Designing a nanobody against a DUF6966 domain protein

The target was a DUF6966 domain-containing protein from Cnuibacter physcomitrellae: METAQEFAETCRVLSQHLAENGRADWAATFERLADRAEEADGPDRVREVASDALALYGGMGSFADLVLLASSSGSREPDERLDRLRSALHRSAVALR

The starting binder was a 122-residue nanobody: DVQLVESGGGSVQAGGSLRLSCAASGRTGDIYVAAWFRQAPGKEREFVVAILLRRGRTSYADSVKGRFTISVDNAKDTVYLQMNSLKPEDTAVYYCAAVPPLPGSSGLSQYWGLGTQVTVSS

Backbone model:
């Protein structure tokens, strides 16, 4: 059973990674989702937060389509980590809604 | 709306220090991330540092780690960038950004200041 605490931690790790890679806009979104999950006072609130997170994955230009521009080094590691975090969050959110 | 005013830029010799300020006014209560970016002439805007305001976590570009420090004065709604051991490569216009969380809309504008010039001579 996925917990709201695990969901919130994934959001915070994702937020940090996005901030480190210049996407402060998405970092702010996931930081707020983490706060909401930690502050939730019951399973209905947790399901709302999880559903809001899943809504970010839909459509052209959504979170699912986000690509990070690596430095001139050409490293793909930031996008590979983003993919892993994006998948972990999706699984966690599906489990909680 | 949020309005941002940068200050503290100027000219300094290599090895010197400067402290930039970014004062925020307006509806600042829903800002989750503050950041500094910079842009040298003819180059793309480059990430320098961000702070996740709720937990105080910071993220620095590799090129500035150990030399630059971001800090926040919540009482003044002001973010600072302490820049030490400055190099000619740090010469740029520095922009402050303030970022609210977005309810599902892509491409929402961050709030930006007008920028402050930093010039580091050899």
């Amino acid at each position: 059973m996925e917990t709201a605490q695990e969901f919130a931690e994934t959001c915070r790790v994702l937020s940090q990674h996005l901030a480190e890679n210049g996407r402060a806009d998405w970092a702010a979104t996931f930081e707020r989702l983490a706060d909401r999950a930690e502050e939730a006072d019951g399973p209905d609130r947790v399901r709302e937060v999880a559903s809001d997170a899943l809504a970010l994955y839909g459509g052209m230009g959504s979170f699912a389509d986000l690509v990070l521009l690596a430095s001139s080094s050409g490293s793909r590691e930031p996008d590979e980590r983003l993919d892993r975090l994006r998948s972990a969050l999706h699984r966690s959110a599906v489990a909680l809604r | 709306d949020v309005q941002l005013v940068e200050s503290g830029g100027g000219s300094v010799q290599a090895g010197g220090s400067l402290r930039l300020s970014c004062a925020a006014s307006g509806r600042t209560g829903d800002i989750y991330v503050a950041a500094w970016f910079r842009q040298a002439p003819g180059k793309e805007r480059e990430f320098v540092v961000a702070i996740l305001l709720r937990r105080g976590r910071t993220s620095y570009a590799d090129s500035v780690k150990g030399r630059f420090t971001i800090s926040v004065d919540n009482a003044k709604d002001t973010v600072y960038l302490q820049m030490n051991s400055l190099k000619p490569e740090d010469t740029a216009v520095y922009y402050c950004a303030a970022v609210p969380p977005l309810p599902g809309s892509s491409g929402l504008s961050q709030y930006w200041g007008l920028g402050t010039q930093v010039t580091v001579s050899s």

The site was a largely helical surface running from Arg12 to about Glu38 of the target, with small residues such as Ala24, Ala27 and Ala28 lying among charged and polar ones. The nanobody met it with all three CDR loops and the framework residues around them. Numbering is sequential along each chain and follows no antibody scheme. All structures and effects on binding here are a prediction model's estimates, and none was measured. Each variant was compared with the parent sequence, meaning the best design up to that point.

1. The first variant changed arginine 54 to asparagine in CDR2 and leucine 102 to valine in CDR3. Arg54 had grazed the target's Glu31 and Asp35, and Leu102 its Thr29. Together the changes were predicted to be severely detrimental to binding, and the parent was kept. No reliable complex emerged. Removing a positive charge beside two carboxylates may have hurt, but the shorter side chain at 102 could also have been responsible.

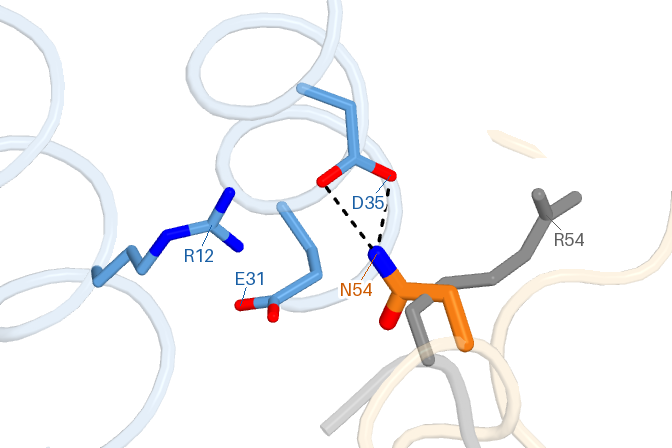
Arginine 54 to asparagine near the target's Arg12, Glu31 and Asp35, with the old side chain in gray, the new one in orange and target residues in blue. Only one of the repeated predictions is pictured each time, with dashes for its possible hydrogen bonds; the discussion ignores those that don't recur across predictions.

2. Serine 59, in CDR2, was changed to glycine. The serine had hydrogen-bonded to the target's Gln16 and rested against Glu20. With glycine, the model gave tighter binding, and this variant became the parent. Gly59 only brushed Gln16, Ala19 and Glu20. Lost contacts hardly explain a gain, though the extra room or backbone freedom may have let the loop settle against the helix.

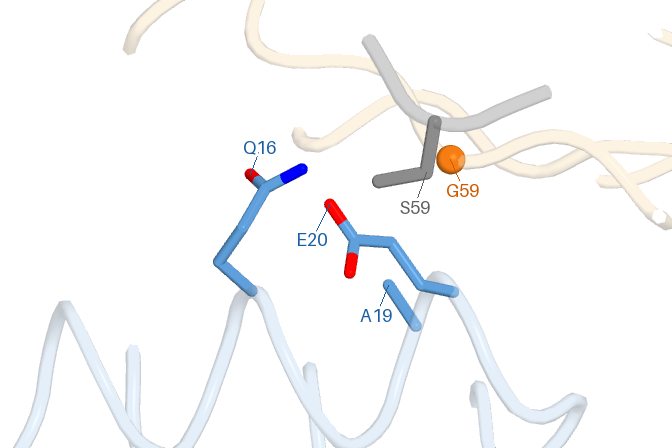
Serine 59 to glycine, with the target's Gln16, Ala19 and Glu20.

3. In CDR1, tyrosine 32 was changed to tryptophan. The tyrosine had lain across the target's Ala28, Glu31 and Arg32. Predicted binding was preserved, and the parent stayed. The indole covered the same residues and reached Asp35, while the binder's Val99 lost contact with Ala28. Either aromatic ring seemed able to lie along the aliphatic parts of these charged side chains.

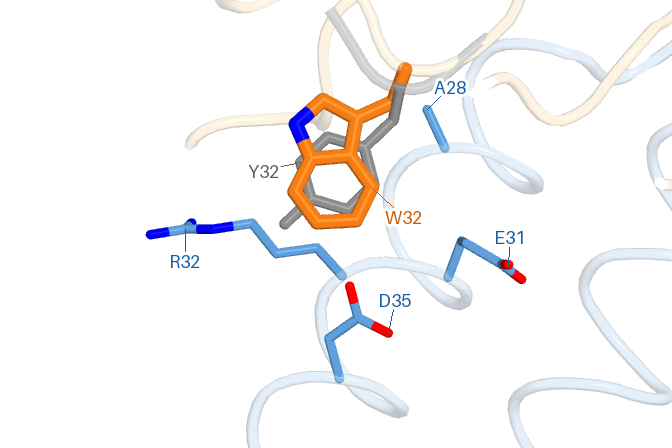
Tyrosine 32 to tryptophan, with the target's Ala28, Glu31, Arg32 and Asp35.

4. Arginine 54 to threonine was combined with proline 101 to glutamine in CDR3. Arg54 had leaned on the target's Glu31, and Pro101 on its Arg32. The calculations indicated that the pair strongly disfavored complex formation, so it was dropped. The model could not place the binder with any certainty. Loss of charge at 54 and loss of proline's restraint on the loop were both plausible causes.

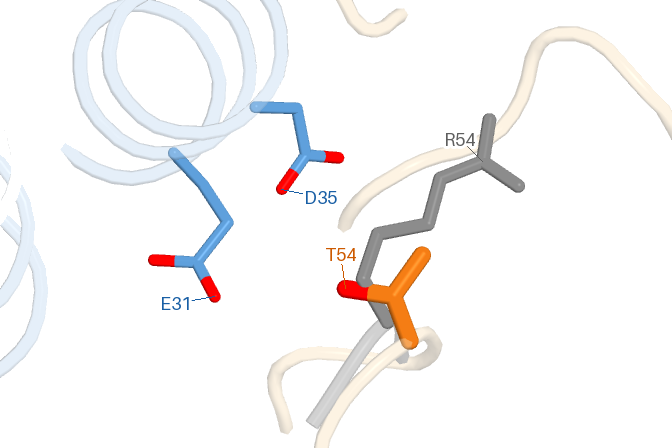
Arginine 54 to threonine, overlaid on the parent's pose, with the target's Glu31 and Asp35.

5. Glycine 59, in light contact with the target's Gln16, Ala19 and Glu20, was changed to tryptophan. This appeared highly unfavorable to binding in the model, and the glycine stayed. There was no dependable structure to inspect, but the backbone here ran close to the target helix and probably left no room for an indole.

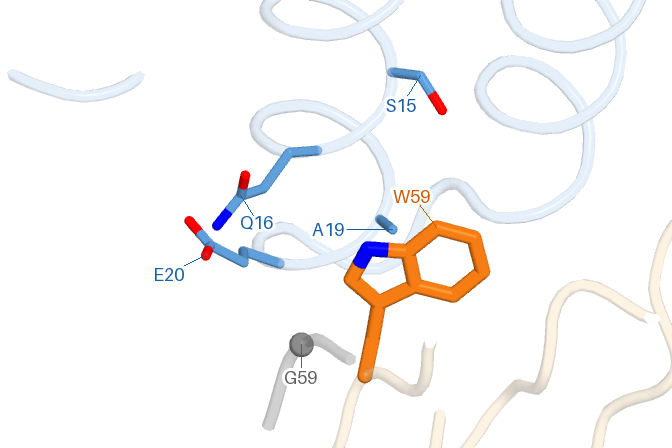
Glycine 59 to tryptophan, with the target's Ser15, Gln16, Ala19 and Glu20.

6. The same glycine 59, beside the same target residues, was next changed to asparagine. This was predicted to be very detrimental and was discarded. The binder again had no well-defined position. Asparagine could in principle hydrogen-bond to Gln16 or Glu20, so the result suggested that even a modest amide was too large for the gap.

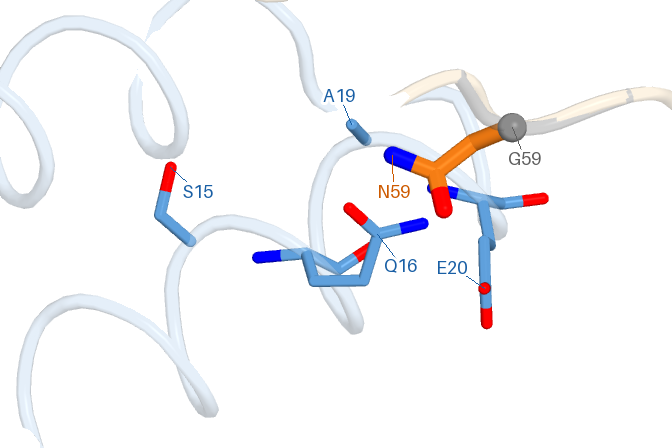
Glycine 59 to asparagine, overlaid on the parent's pose, with the target's Ser15, Gln16, Ala19 and Glu20.

7. This variant changed tyrosine 32 to leucine and arginine 54 to lysine. Both old residues had touched the target's Glu31, and the tyrosine also Ala28 and Arg32. The model gave looser binding, and the parent was retained. Leu32 kept Ala28 and Arg32, while Lys54 formed a salt bridge with Asp35, so neither now packed against Glu31. That uncovering may have outweighed the new ion pair, although the two changes could not be separated.

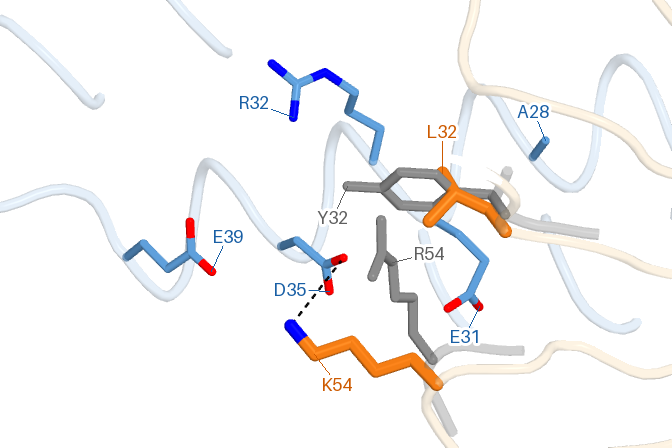
Tyrosine 32 to leucine and arginine 54 to lysine, with the target's Ala28, Glu31, Arg32, Asp35 and Glu39.

8. Leucine 52, in CDR2, was changed to serine. The leucine had nestled among the target's Ser15, Gln16 and Glu31. Predicted binding was badly impaired, and the leucine stayed. No trustworthy arrangement was found. A small polar residue would presumably leave empty the space that leucine had filled between the two helices.

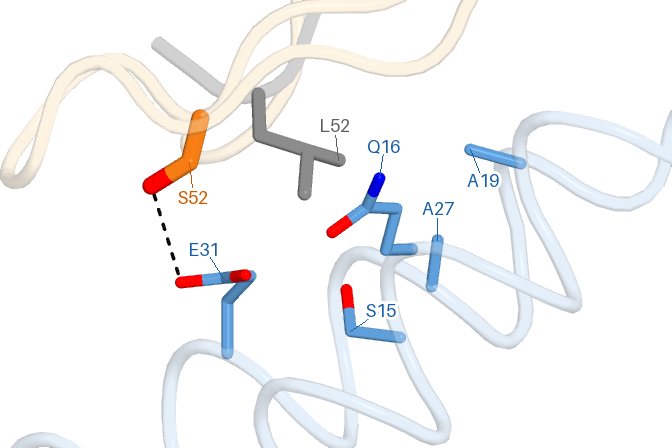
Leucine 52 to serine, with the target's Ser15, Gln16, Ala19, Ala27 and Glu31.

9. Valine 33 to phenylalanine, in CDR1, came with leucine 52 to isoleucine. Val33 had sat on the target's Ala24, Ala27 and Ala28, and Leu52 against Ser15, Gln16 and Glu31. By calculation the pair strongly disfavored the complex and was set aside. The model settled on no convincing binding mode. Alanines let a partner approach closely, so a phenyl ring might have propped the surfaces apart, but this variant alone could not assign blame.

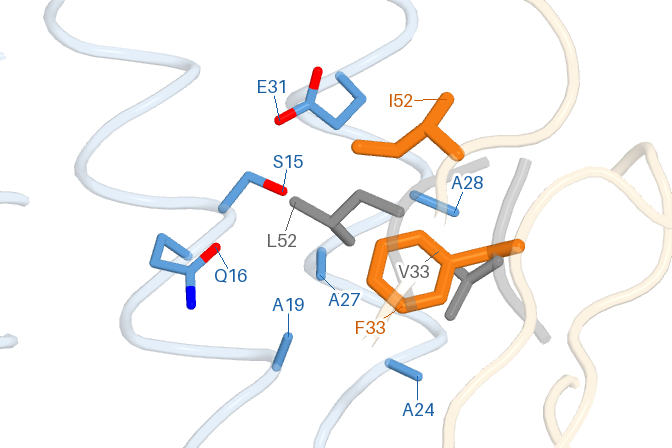
Valine 33 to phenylalanine and leucine 52 to isoleucine, with the target's Ser15, Gln16, Ala19, Ala24, Ala27, Ala28 and Glu31.

10. Arginine 57 to isoleucine, in CDR2, was paired with leucine 108 to proline, in CDR3. Arg57 had rested on the target's Gln16, while Leu108 had no persistent contact. The pair appeared favorable to binding in the model, and this variant became the parent. Ile57 still lay on Gln16, and Pro108 met Asp25. Elsewhere, the binder's Tyr32 gained a hydrogen bond to Asp35, and its Thr58 lost a backbone hydrogen bond to Gln16. Its Arg55 traded a salt bridge with Glu38 for one with Glu31 and hydrogen-bonded to the backbone of Arg12. A compact nonpolar residue at 57, a stiffer CDR3, or both may have seated the binder better.

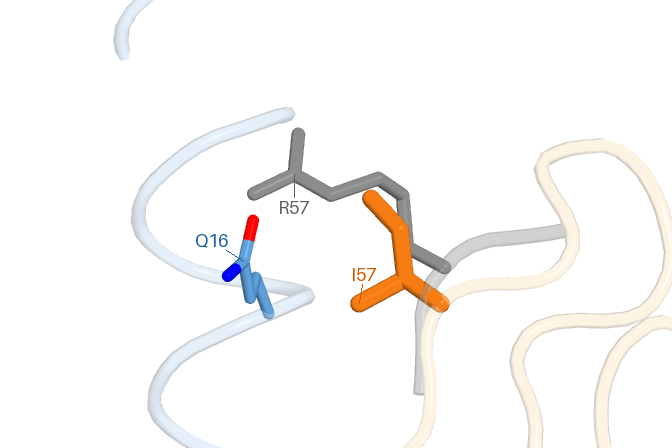
Arginine 57 to isoleucine, with the target's Gln16.

11. Tyrosine 32 was changed to asparagine and arginine 55, in CDR2, to phenylalanine. Tyr32 had covered the target's Ala28, Glu31 and Arg32 and bonded to Asp35. Arg55 had paired with Glu31 and held the backbone of Arg12, despite lying near that residue's like charge. The combination was predicted to be severely detrimental and was not kept. It yielded no credible complex. Any relief of repulsion was probably outweighed by losing the ring at 32, the polar bonds at 55, or both.

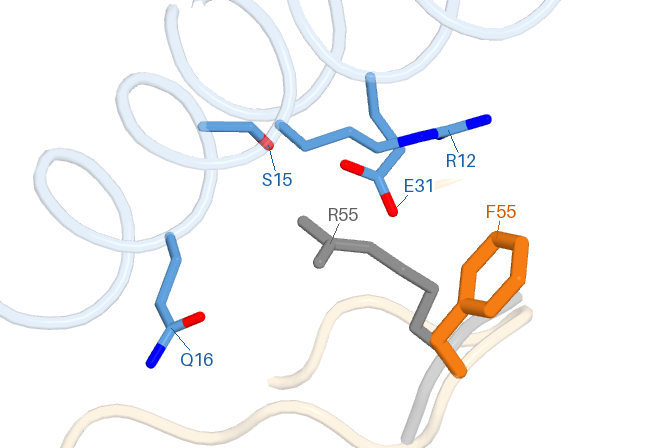
Arginine 55 to phenylalanine, overlaid on the parent's pose, with the target's Arg12, Ser15, Gln16 and Glu31.

12. Serine 106, a CDR3 residue with no regular target contact, was changed to asparagine. Modelled binding held steady, and the parent stayed. The asparagine also stood clear of the target, which probably explains why the swap mattered so little.

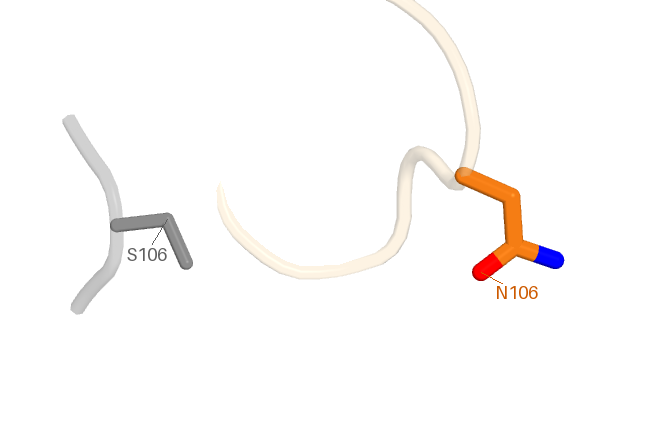
Serine 106 to asparagine, with the parent overlaid on the variant's pose and no target residue near enough to draw.

13. Leucine 52 to isoleucine was combined with serine 106 to asparagine. Leu52 now touched the target's Ser15, Gln16, Ala19 and Glu31, and Ser106 lay off the interface. Predicted binding was preserved, and neither change was adopted. Ile52 met the same residues and Asn106 remained free, although the binder's Leu102 slipped off Trp26. The isomer apparently filled the space about as well as leucine.

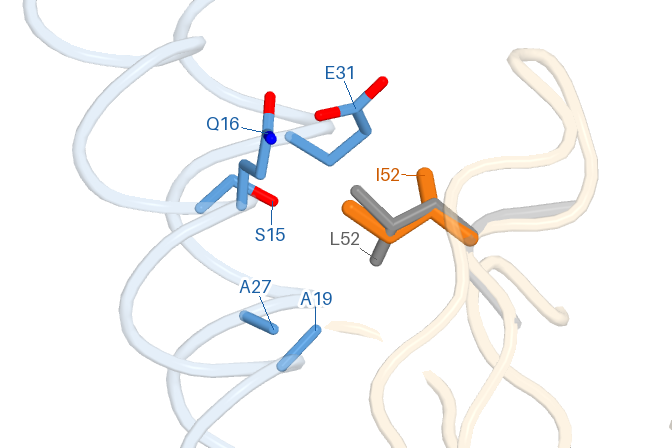
Leucine 52 to isoleucine, with the target's Ser15, Gln16, Ala19, Ala27 and Glu31.

14. Glycine 59, now just skimming the target's Ala19 and Glu20, was changed back to serine. The calculations indicated that this was neutral toward complex formation, and glycine was retained. Ser59 pressed on Glu20, while the binder's Leu52 lost Ser15. Glycine's earlier advantage thus seemed to depend on the surrounding sequence. What held throughout was that only very small residues were tolerated here.

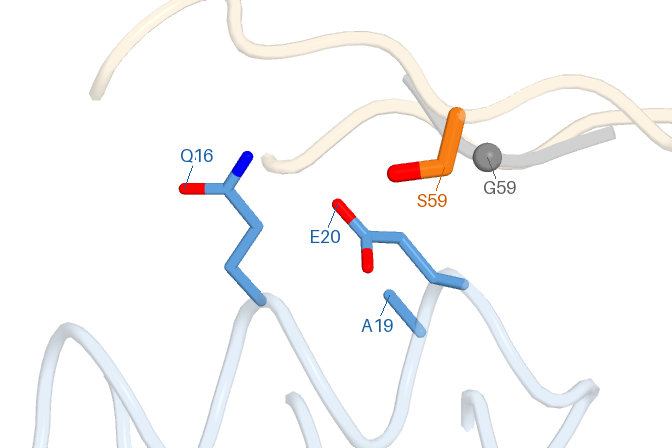
Glycine 59 to serine, with the target's Gln16, Ala19 and Glu20.

15. Leucine 52, lodged against the target's Ser15, Gln16, Ala19 and Glu31, was changed to isoleucine alone. This appeared inconsequential for predicted binding, and the parent stayed. The contacts at 52 were unchanged, and the binder's Arg55 added packing against Glu31. Isoleucine's harmlessness here pointed to Phe33 as the likelier problem in variant 9, although that variant had a different parent.

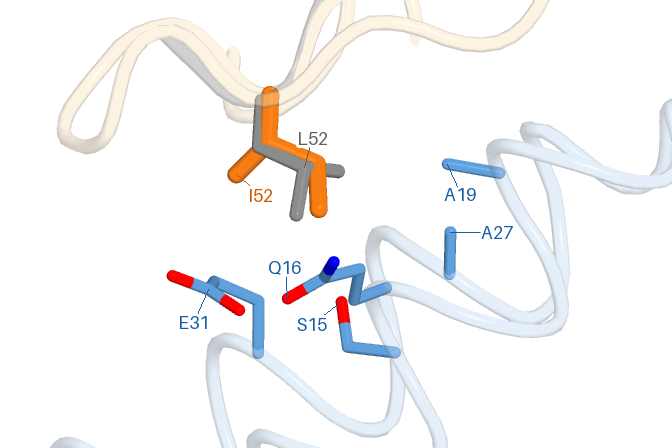
Leucine 52 to isoleucine as a single change, with the target's Ser15, Gln16, Ala19, Ala27 and Glu31.

16. Proline 101, which lay against the target's Arg32, was changed to isoleucine. This was predicted to be detrimental, and the proline was kept. Ile101 still reached Arg32, but neighboring Leu102 lost its packing on the target's Trp26 and its backbone hydrogen bond to Thr29. The proline's value probably lay in shaping the loop so that the next residue could engage.

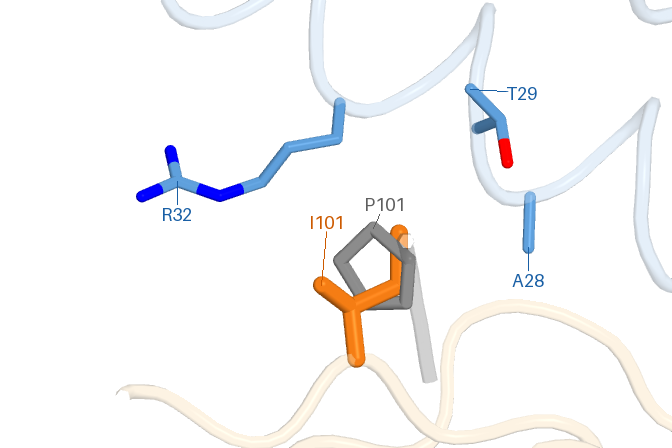
Proline 101 to isoleucine, with the target's Ala28, Thr29 and Arg32.

17. Isoleucine 57, resting on the target's Gln16, was changed to glutamine. The model gave looser binding, so the isoleucine remained. Gln57 kept the contact and added a hydrogen bond to Gln16, yet the binder's Leu102 came away from Trp26 and no longer packed on Thr29. A hydrogen bond between amides that water could equally satisfy may have been worth less than nonpolar cover. The local contacts did not explain the distant loss in CDR3.

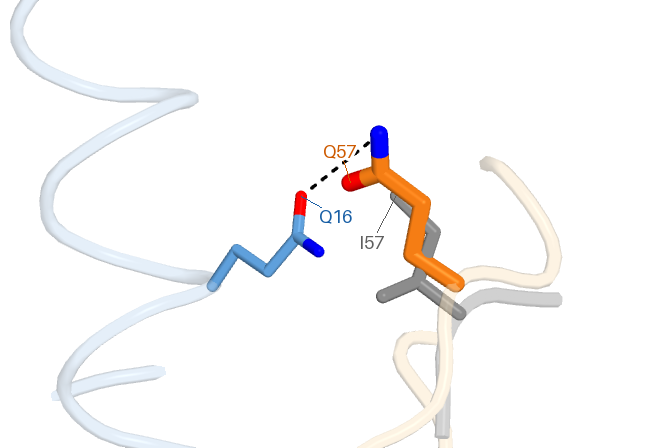
Isoleucine 57 to glutamine, with the target's Gln16.

18. Leucine 52 to alanine was combined with isoleucine 57 to valine. Both old residues had touched the target's Gln16, and Leu52 also Ser15, Ala19 and Glu31. Predicted binding was greatly impaired, and the parent stood. The binder's placement became uncertain. As with serine, too little bulk at 52 was the likely cause, though a contribution from Val57 could not be excluded.

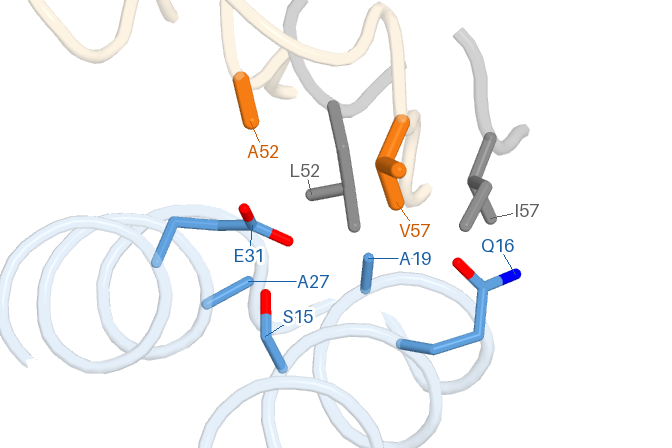
Leucine 52 to alanine and isoleucine 57 to valine, with the target's Ser15, Gln16, Ala19, Ala27 and Glu31.

19. Valine 33, seated on the target's Ala24, Ala27 and Ala28, was changed to methionine. The calculations indicated that this strongly disfavored complex formation, and it was rejected. Met33 kept those contacts and extended to Ala19, and the binder's Tyr32 packed on Asp35. However, its Leu52 lost Ser15 and Gln16, and its Leu102 no longer packed on Thr29. The longer side chain probably acted as a wedge, gaining contact at its neighbors' expense.

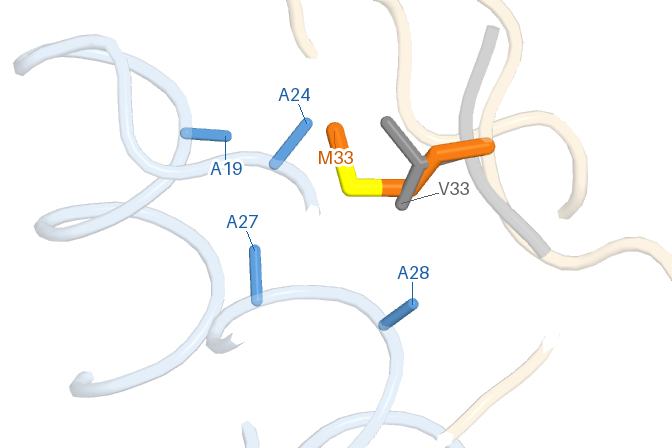
Valine 33 to methionine, with the target's Ala19, Ala24, Ala27 and Ala28.

The best design overall was variant 10, carrying serine 59 to glycine, arginine 57 to isoleucine and leucine 108 to proline. It was predicted to bind far better than the starting nanobody, although confidence in its interface was only moderate.

Its sequence was: DVQLVESGGGSVQAGGSLRLSCAASGRTGDIYVAAWFRQAPGKEREFVVAILLRRGITGYADSVKGRFTISVDNAKDTVYLQMNSLKPEDTAVYYCAAVPPLPGSSGPSQYWGLGTQVTVSS

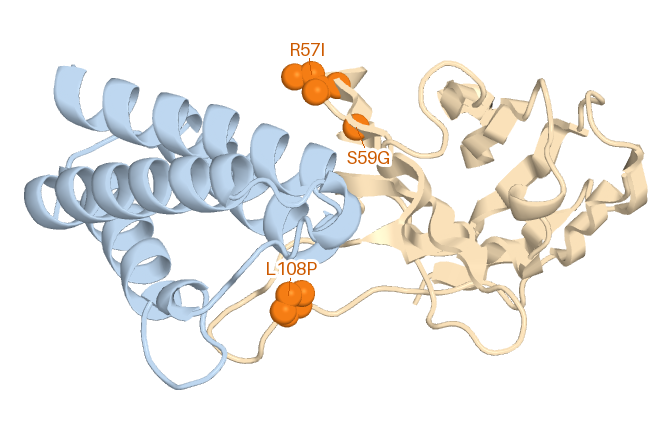
The final complex, with the target in pale blue, the binder in pale orange and the side chains that differ from the start as orange spheres.

Against this target, the predictions favored a close fit of nonpolar side chains at the center. The binder needed a compact residue such as Val33 over the target's alanine patch, with Val99 alongside, and leucine or isoleucine at 52 between the helices. Position 59 suited glycine or serine, and isoleucine did better than glutamine at 57, over the target's Gln16.

Toward the target's Glu31 and Asp35, the favored designs kept an aromatic ring at 32 and arginines at 54 and 55, though the evidence for those arginines came only from paired changes. In CDR3, Pro101 appeared to position Leu102 against the target's Trp26 and Thr29, and Pro108 met its Asp25, while position 106 accepted either serine or asparagine. The predictions argued against added bulk at 33 or 59, a small residue at 52, and replacing Pro101. They also cautioned against judging a change by its own new contacts, since several came with losses elsewhere in the interface.